Engineer: The target is a BRCT domain-containing protein from Bacteroidaceae: MRILGGKGIVITGNFSIEREEIKTFLMKIGGQIKSGITGKVDFVFAGEDCGWSKIQKINDLNQSKKANIRILNEADLNYLIKKYGI

The starting nanobody, numbered sequentially along its chain, is: QVQLQESGGGLVQAGGSLRLSCKASGIILSDYVTTWYRQAPGKERELVALIYLMGGTSTVDSVKGRFTISRDNVQNTVYLEMNNLKPEDTAVYYCNAQGIFTPPNYWGQGTQVTVSS

Structure prediction before any mutation:
Amino acid sequence: MRILGGKGIVITGNFSIEREEIKTFLMKIGGQIKSGITGKVDFVFAGEDCGWSKIQKINDLNQSKKANIRILNEADLNYLIKKYGI
Amino acid sequence: QVQLQESGGGLVQAGGSLRLSCKASGIILSDYVTTWYRQAPGKERELVALIYLMGGTSTVDSVKGRFTISRDNVQNTVYLEMNNLKPEDTAVYYCNAQGIFTPPNYWGQGTQVTVSS
């Protein structure tokens, strides 16, 4: 199932899961990994030490209608892996 | 059909406390990332706190230690506990619910919080 089909994704901050495993899973369900937070991003997976400045940048982009970015954390990622990873 | 209803705002003296509620109907908030925003007069709407899908939370530094976001899945309600309120916290507070995969996000109509000095 490709539930993230065509969606832009940024992974930032520290995760207990290896970054390449996160990328592999998200790409398997259709996501496109991006290097920076821009209007082309649909999801940001924010790890433990993700600074508030990045959350504020996402909010600024959404408020200016340049983006519609959803913010998820590692617990949310683990939920998605459990639900769609097999 | 989908409604987010904020309540709990009002007039309070500096140092006081308020608890805001965002009760949802038509959606189950545990399937959404729920965010409190605020907008002071003449200012841009700013993000204050969010609760992630699985229950983790984050708050803006200016209210850290004073505001706490939480969710009651039985009541389908998200709360913002506001303590040690300051005049600069005066704003209309809005609840927002964002689905992971569905485009519509939902907004409440807002509740006014006024903190007198």
């Amino acid at each position: 199932m490709r539930i993230l089909g065509g969606k832009g994704i940024v992974i930032t901050g520290n995760f207990s899961i290896e970054r390449e495993e996160i990328k592999t899973f998200l790409m398997k369900i259709g996501g496109q990994i991006k290097s920076g937070i821009t209007g082309k991003v649909d999801f940001v997976f924010a790890g433990e030490d993700c600074g508030w400045s990045k959350i504020q940048k996402i909010n600024d982009l959404n408020q200016s209608k340049k983006a519609n970015i959803r913010i998820l954390n590692e617990a949310d990622l683990n939920y998605l892996i459990k639900k769609y990873g097999i | 059909q989908v409604q987010l209803q904020e309540s709990g705002g009002g007039l309070v003296q500096a140092g006081g406390s308020l608890r805001l509620s965002c009760k949802a109907s038509g959606i189950i908030l545990s399937d959404y990332v729920t965010t409190w925003y605020r907008q002071a007069p003449g200012k841009e709407r700013e993000l204050v706190a969010l609760i992630y899908l699985m229950g983790g939370t984050s708050t803006v530094d200016s209210v850290k230690g004073r505001f706490t976001i939480s969710r009651d899945n039985v009541q389908n309600t998200v709360y913002l506990e506001m303590n040690n309120l300051k005049p600069e916290d005066t704003a209309v507070y809005y609840c927002n619910a964002q689905g992971i995969f569905t485009p519509p996000n939902y907004w409440g109509q807002g509740t006014q919080v006024t903190v007198s000095s």

Analyst: The structures and binding effects here, however plausible, are predictions rather than measurements.

Engineer: How do the binder edits Tyr52Ile and Ser58Gly together compare with our reference, the starting nanobody?

Analyst: This design probably underperforms the reference by a wide margin. In the binder's CDR2, Tyr52 rests against target Ile71, Leu72 and Asn73, while Ser58 grazes target Trp52 and Ile55. With both edits, no reliable bound arrangement emerges. Losing the aromatic ring is a plausible cause, but this design cannot separate the edits.

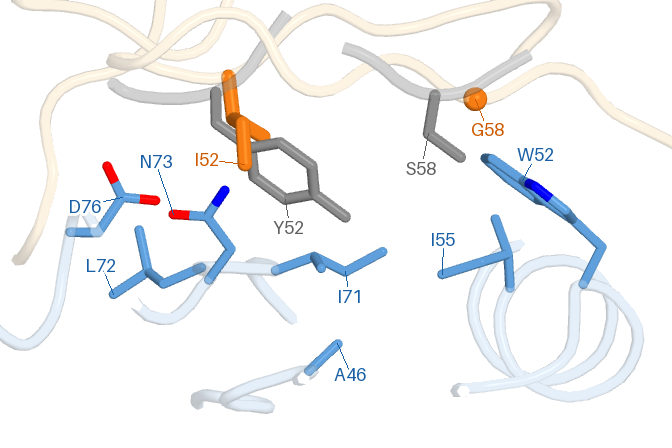
Tyr52Ile and Ser58Gly near target Trp52, Ile55, Ile71, Leu72 and Asn73, with old side chains gray, new ones orange and target residues blue. These views use one predicted model apiece and draw its polar contacts as dashes; the text counts only contacts that most of the models share.

Engineer: Is binding up, down or flat after Pro104Ile?

Analyst: Up, in the prediction, so this becomes the reference. Neither residue at this CDR3 position keeps a consistent hold on the target, so contacts don't explain the gain. Removing proline's backbone constraint may help the loop settle.

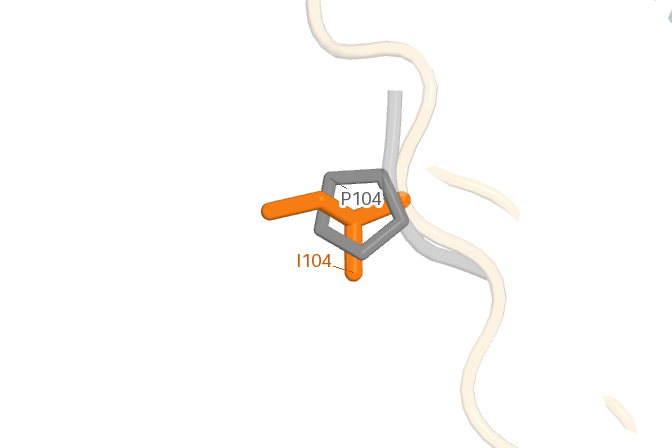
Pro104Ile, with no target residue close enough to draw.

Engineer: Does the Ser58Ala design show enhanced affinity over the reference?

Analyst: No, predicted affinity is comparable, and serine stays. In this reference it skims target Ile55, whereas alanine leans on target Trp52. The hydroxyl appears dispensable.

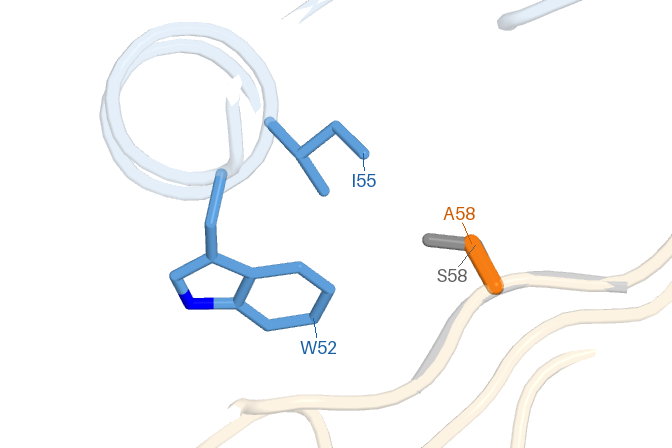
Ser58Ala beside target Trp52 and Ile55.

Engineer: Following Tyr52Arg, how does the binder compare with the reference?

Analyst: It is predicted to bind far worse. Tyrosine's contacts with target Ile71, Leu72 and Asn73 give way to a complex too uncertain to interpret. A flexible, charged side chain is probably a poor substitute for a flat ring on this partly hydrophobic patch.

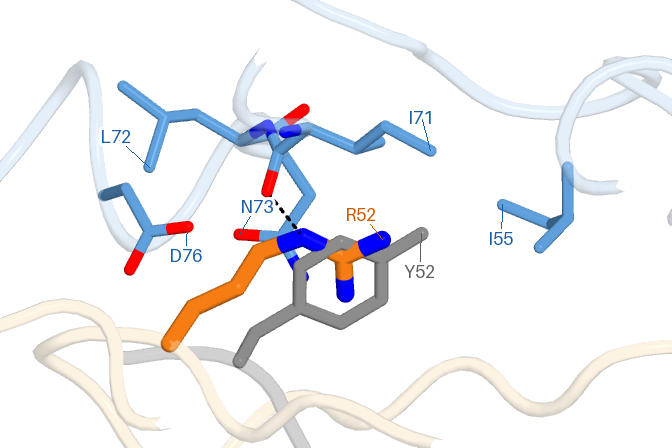
Tyr52Arg near target Ile71, Leu72, Asn73 and Asp76.

Engineer: Evaluate how Tyr52Trp affects the binder.

Analyst: It probably falls far below the reference. Tryptophan keeps an aromatic ring where tyrosine meets target Ile71, Leu72 and Asn73, yet the binder again has no convincing placement. I infer that the site depends on tyrosine's particular size and shape, or perhaps its hydroxyl.

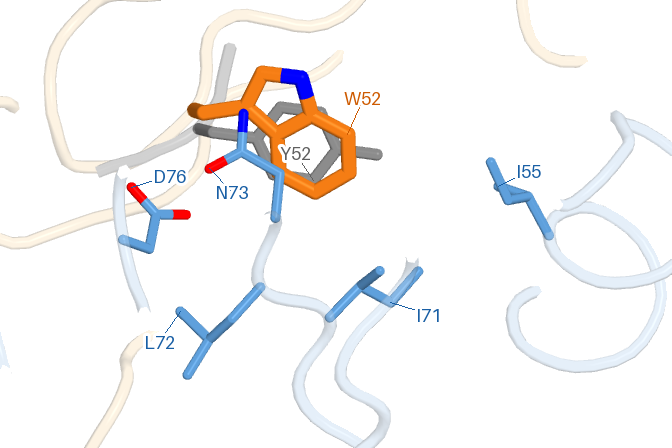
The binder's Tyr52Trp near target Ile71, Leu72 and Asn73.

Engineer: Up, down or flat after Val33Ile?

Analyst: Predicted binding is up, and the edit is carried forward. This CDR1 valine only brushes target Ile71 and Leu72, while isoleucine sits against target Arg70 and Leu72. The extra carbon probably closes a small gap.

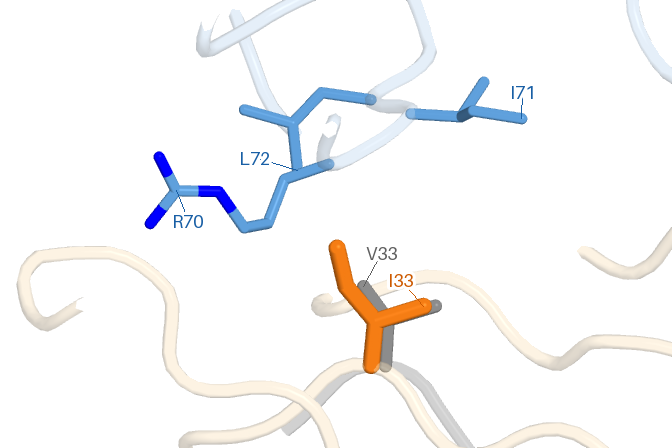
Val33Ile beside target Arg70, Ile71 and Leu72.

Engineer: Does Leu50Val enhance affinity?

Analyst: No, computed affinity is greatly diminished. Leu50 in CDR2 makes only glancing contact with target Ile71, yet valine leaves no dependable binding geometry. So light a contact doesn't explain the loss. The shorter, beta-branched residue might disturb the support for the binder's CDR2.

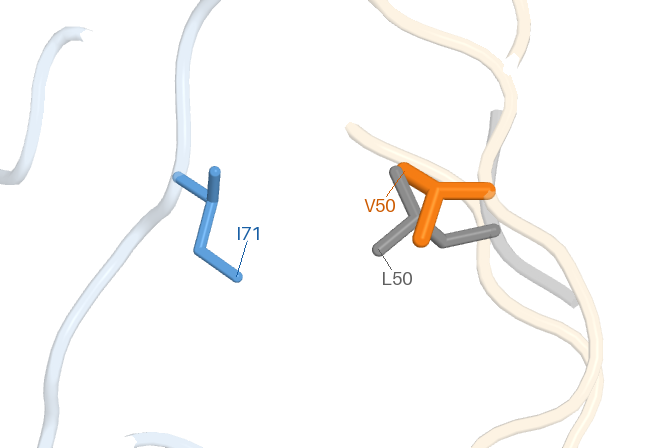
Leu50Val beside target Ile71.

Engineer: Following Ile100Val, how does binding compare?

Analyst: The design is expected to bind better and becomes the reference. This CDR3 residue keeps its backbone hydrogen bond to target Arg70 but eases away from target Phe43. Binder Phe101 gains contact with target Leu80, while binder Thr102 loses its backbone bond to Arg70. A smaller side chain may let the neighbouring phenylalanine seat better.

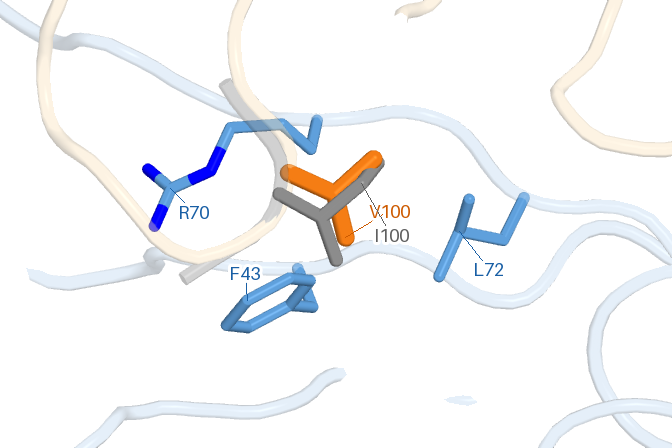
Ile100Val near target Phe43, Arg70 and Leu72.

Engineer: Evaluate Gly99Glu against the reference.

Analyst: It probably underperforms severely. This CDR3 glycine hydrogen-bonds through its backbone to target Arg70, which glutamate hardly reaches. Binder Tyr37 also loses its hydrogen bond to target Asn59, and binder Gln98 loses those to target Asn68 and Ile69. New contacts from binder Asp61, Val100 and Thr102 don't compensate. Although an acid might seem suited to arginine, its bulk probably displaces the loop.

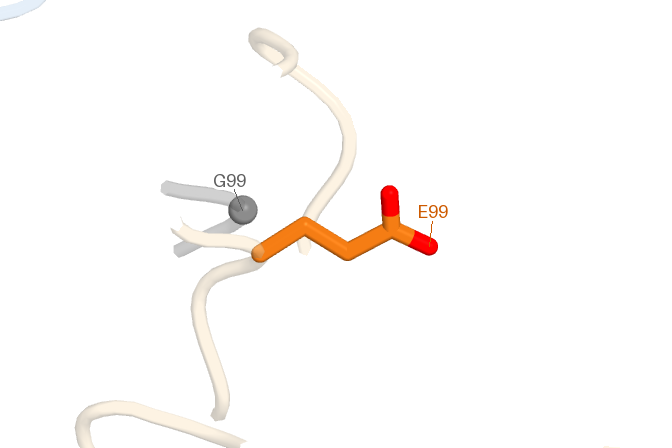
Gly99Glu, with no target residue within drawing range.

Engineer: Is binding up, down or flat with Ile33Leu?

Analyst: Flat, as modelled, so isoleucine stays. Leucine covers the same target residues, Arg70 and Leu72, although binder Phe101 loses contact with target Leu80. Either branching pattern seems acceptable at this size.

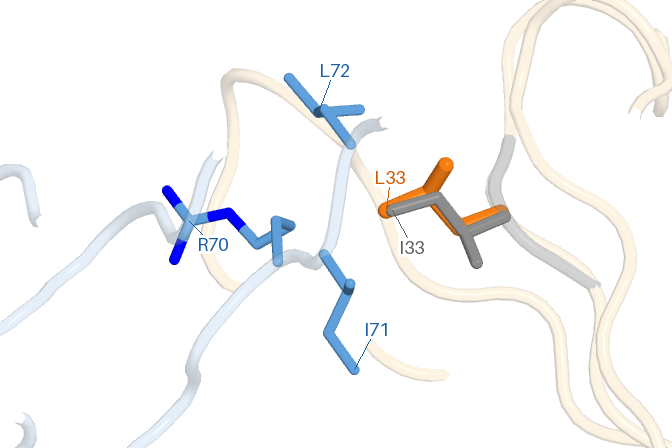
Ile33Leu beside target Arg70, Ile71 and Leu72.

Engineer: Does the Thr59Ser design show enhanced affinity?

Analyst: No, it is predicted to be comparable and isn't kept. Both residues at this CDR2 position just graze target Trp52, so threonine's methyl group seems to matter little. Binder Ser58 gains contact with that tryptophan, while binder Ile33 loses contact with target Leu72.

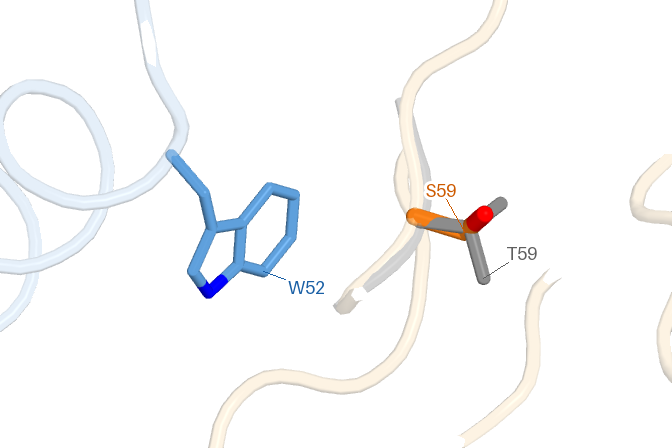
Thr59Ser beside target Trp52.

Engineer: Following Phe101Arg, how does the binder compare?

Analyst: It binds worse in the prediction. The CDR3 phenylalanine nestles among target Ile3, Leu4 and Leu80, and arginine retains only Ile3. Elsewhere, binder Leu53 trades target Tyr79 for Leu72, and binder Pro103 engages target Asn68. The hydrophobic cluster probably suits a nonpolar ring better than a charge that is costly to bury.

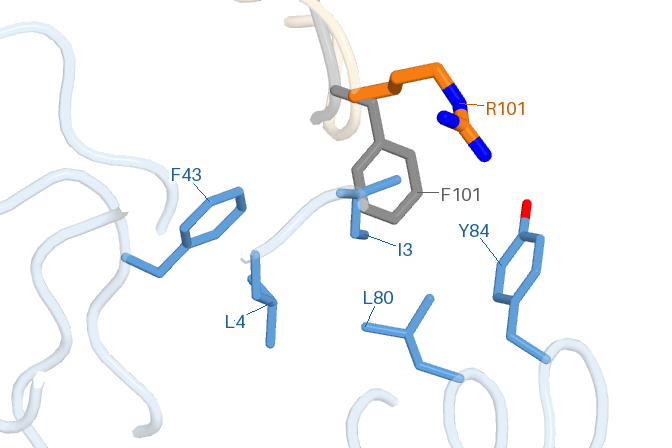
Phe101Arg among target Ile3, Leu4, Phe43, Leu80 and Tyr84.

Engineer: Evaluate how Gly99Leu affects the binder.

Analyst: It probably does far worse than the reference. Glycine's backbone bond to target Arg70 dwindles to a faint touch, although binder Val100 gains contact with target Leu72. Since uncharged leucine fares like glutamate, size is the likelier problem.

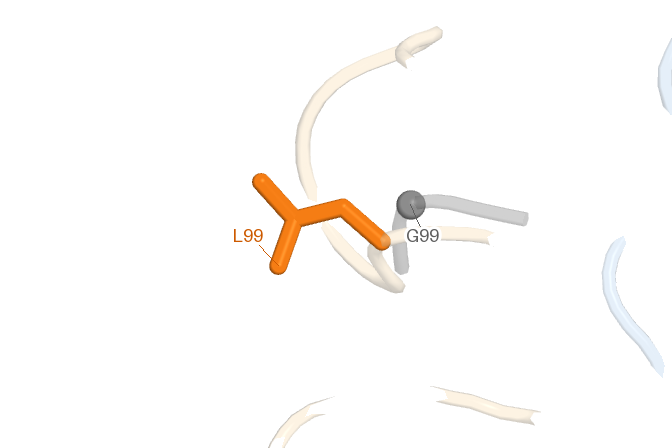
Gly99Leu, with no target residue near enough to show.

Engineer: Up, down or flat after Pro103Asp with Ile104Ala?

Analyst: Up, by prediction, and both edits enter the reference. In CDR3, proline only brushes target Asn68. Aspartate makes a backbone hydrogen bond to it and forms salt bridges with target Lys7 and Arg70, despite the like charge of target Asp42 nearby. Alanine, like isoleucine, just skims Asn68. Binder Asn105 now lies against Asn68 too, and a backbone bond to Arg70 passes from binder Val100 to Thr102. Charge pairing is an attractive explanation, but neither edit is assessed alone.

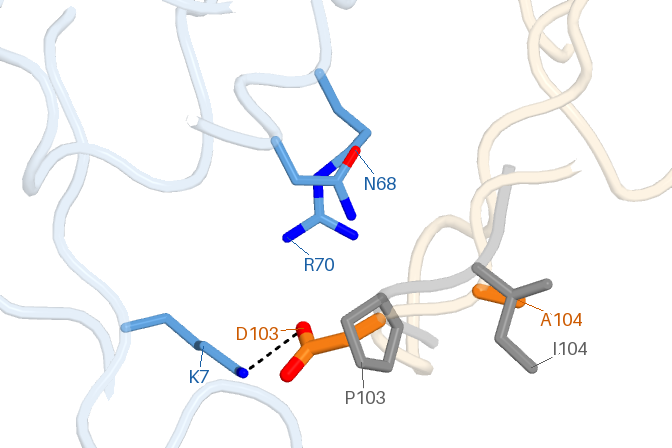
Pro103Asp and Ile104Ala near target Lys7, Asn68 and Arg70.

Engineer: Does combining Met54Val and Ser58Thr enhance affinity?

Analyst: No, expected affinity is comparable, and neither is kept. In CDR2, valine preserves methionine's contacts with target Ala75, Asp76 and Tyr79, including the backbone bond to Asp76. Threonine rests against target Ile55, where serine only grazed target Trp52. Methionine's length seems unnecessary for reaching that helix, though the edits could offset each other.

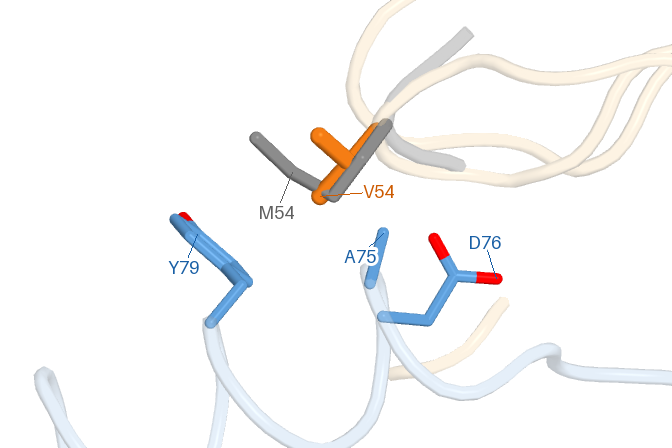
Met54Val beside target Ala75, Asp76 and Tyr79.

Engineer: Following Gly99Ala, how does binding compare?

Analyst: The design is predicted to bind comparably, so glycine stays. Alanine preserves the backbone bond to target Arg70 that glutamate and leucine lose. The position apparently has room for a methyl group.

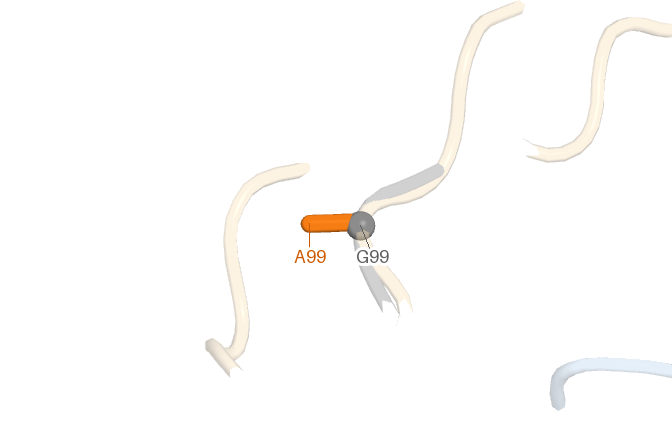
Gly99Ala, with no target residue close enough to appear.

Engineer: Evaluate Gln98Arg against the reference.

Analyst: It probably matches the reference, which stands. The CDR3 glutamine hydrogen-bonds to target Asn68 and the backbone of Ile69, and lies along target Arg70. Arginine keeps the Asn68 and Arg70 contacts, drops the Ile69 bond and reaches target Asn62, while binder Asn105 slips off Asn68. The gains and losses may cancel.

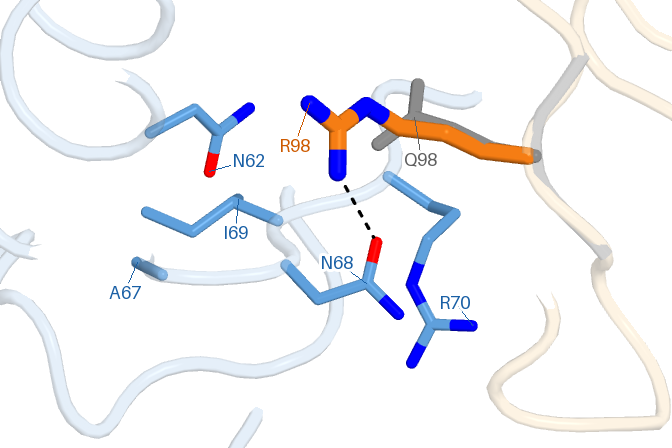
Gln98Arg near target Asn62, Asn68, Ile69 and Arg70.

Engineer: Is binding up, down or flat after Ile33Ser with Val100Met?

Analyst: Sharply down in the prediction. Serine gives up isoleucine's hold on target Arg70 and Leu72 and merely brushes target Ile71. Methionine settles against Leu72, which valine only skimmed. Binder Leu53 loses its backbone bond to target Asp76, binder Phe101 its contact with target Tyr84, and binder Asp103 its salt bridge to target Lys7. Such scattered losses suggest a shifted interface, and either edit could be responsible.

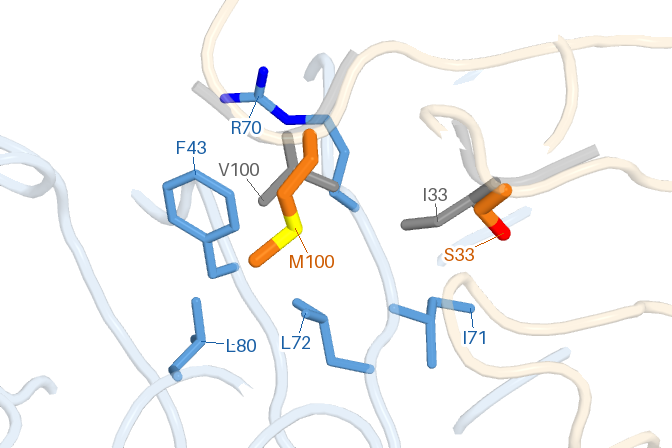
Ile33Ser and Val100Met near target Phe43, Arg70, Ile71 and Leu72.

Engineer: Which design is best overall?

Analyst: The one carrying Val33Ile, Ile100Val, Pro103Asp and Pro104Ala. It is predicted to bind far better than the start, with a confidently modelled interface: QVQLQESGGGLVQAGGSLRLSCKASGIILSDYITTWYRQAPGKERELVALIYLMGGTSTVDSVKGRFTISRDNVQNTVYLEMNNLKPEDTAVYYCNAQGVFTDANYWGQGTQVTVSS

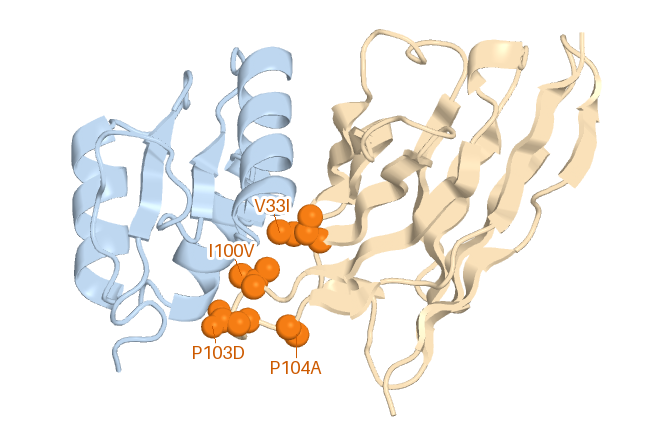
The final complex, with the target pale blue, the binder pale orange and side chains that differ from the start as orange spheres.

Engineer: What does this target want from a binder?

Analyst: The predictions favor a close fit along the target strand from Arg70 to Leu72. On the binder, that means tyrosine at 52, isoleucine or leucine at 33, leucine at 50, and glycine or alanine at 99 so the backbone can bond to Arg70. They also favor valine over isoleucine at 100, and phenylalanine at 101 against target Ile3, Leu80 and Tyr84. Aspartate at 103, facing target Lys7 and Arg70, is favored in combination with alanine at 104.

Binder Leu53 and Met54 hold the target helix around Asp76, while framework Tyr37, Arg45, Leu47 and Val60 meet target Trp52, Asn59 and Gln63. Of those binder positions only 54 is varied, so the others' preferences remain open. Binder positions 54, 58, 59 and 98 appear to tolerate some change without benefit.

The predictions argue against isoleucine at 52 paired with glycine at 58, arginine or tryptophan at 52, valine at 50, bulk at 99, arginine at 101, and serine at 33 paired with methionine at 100.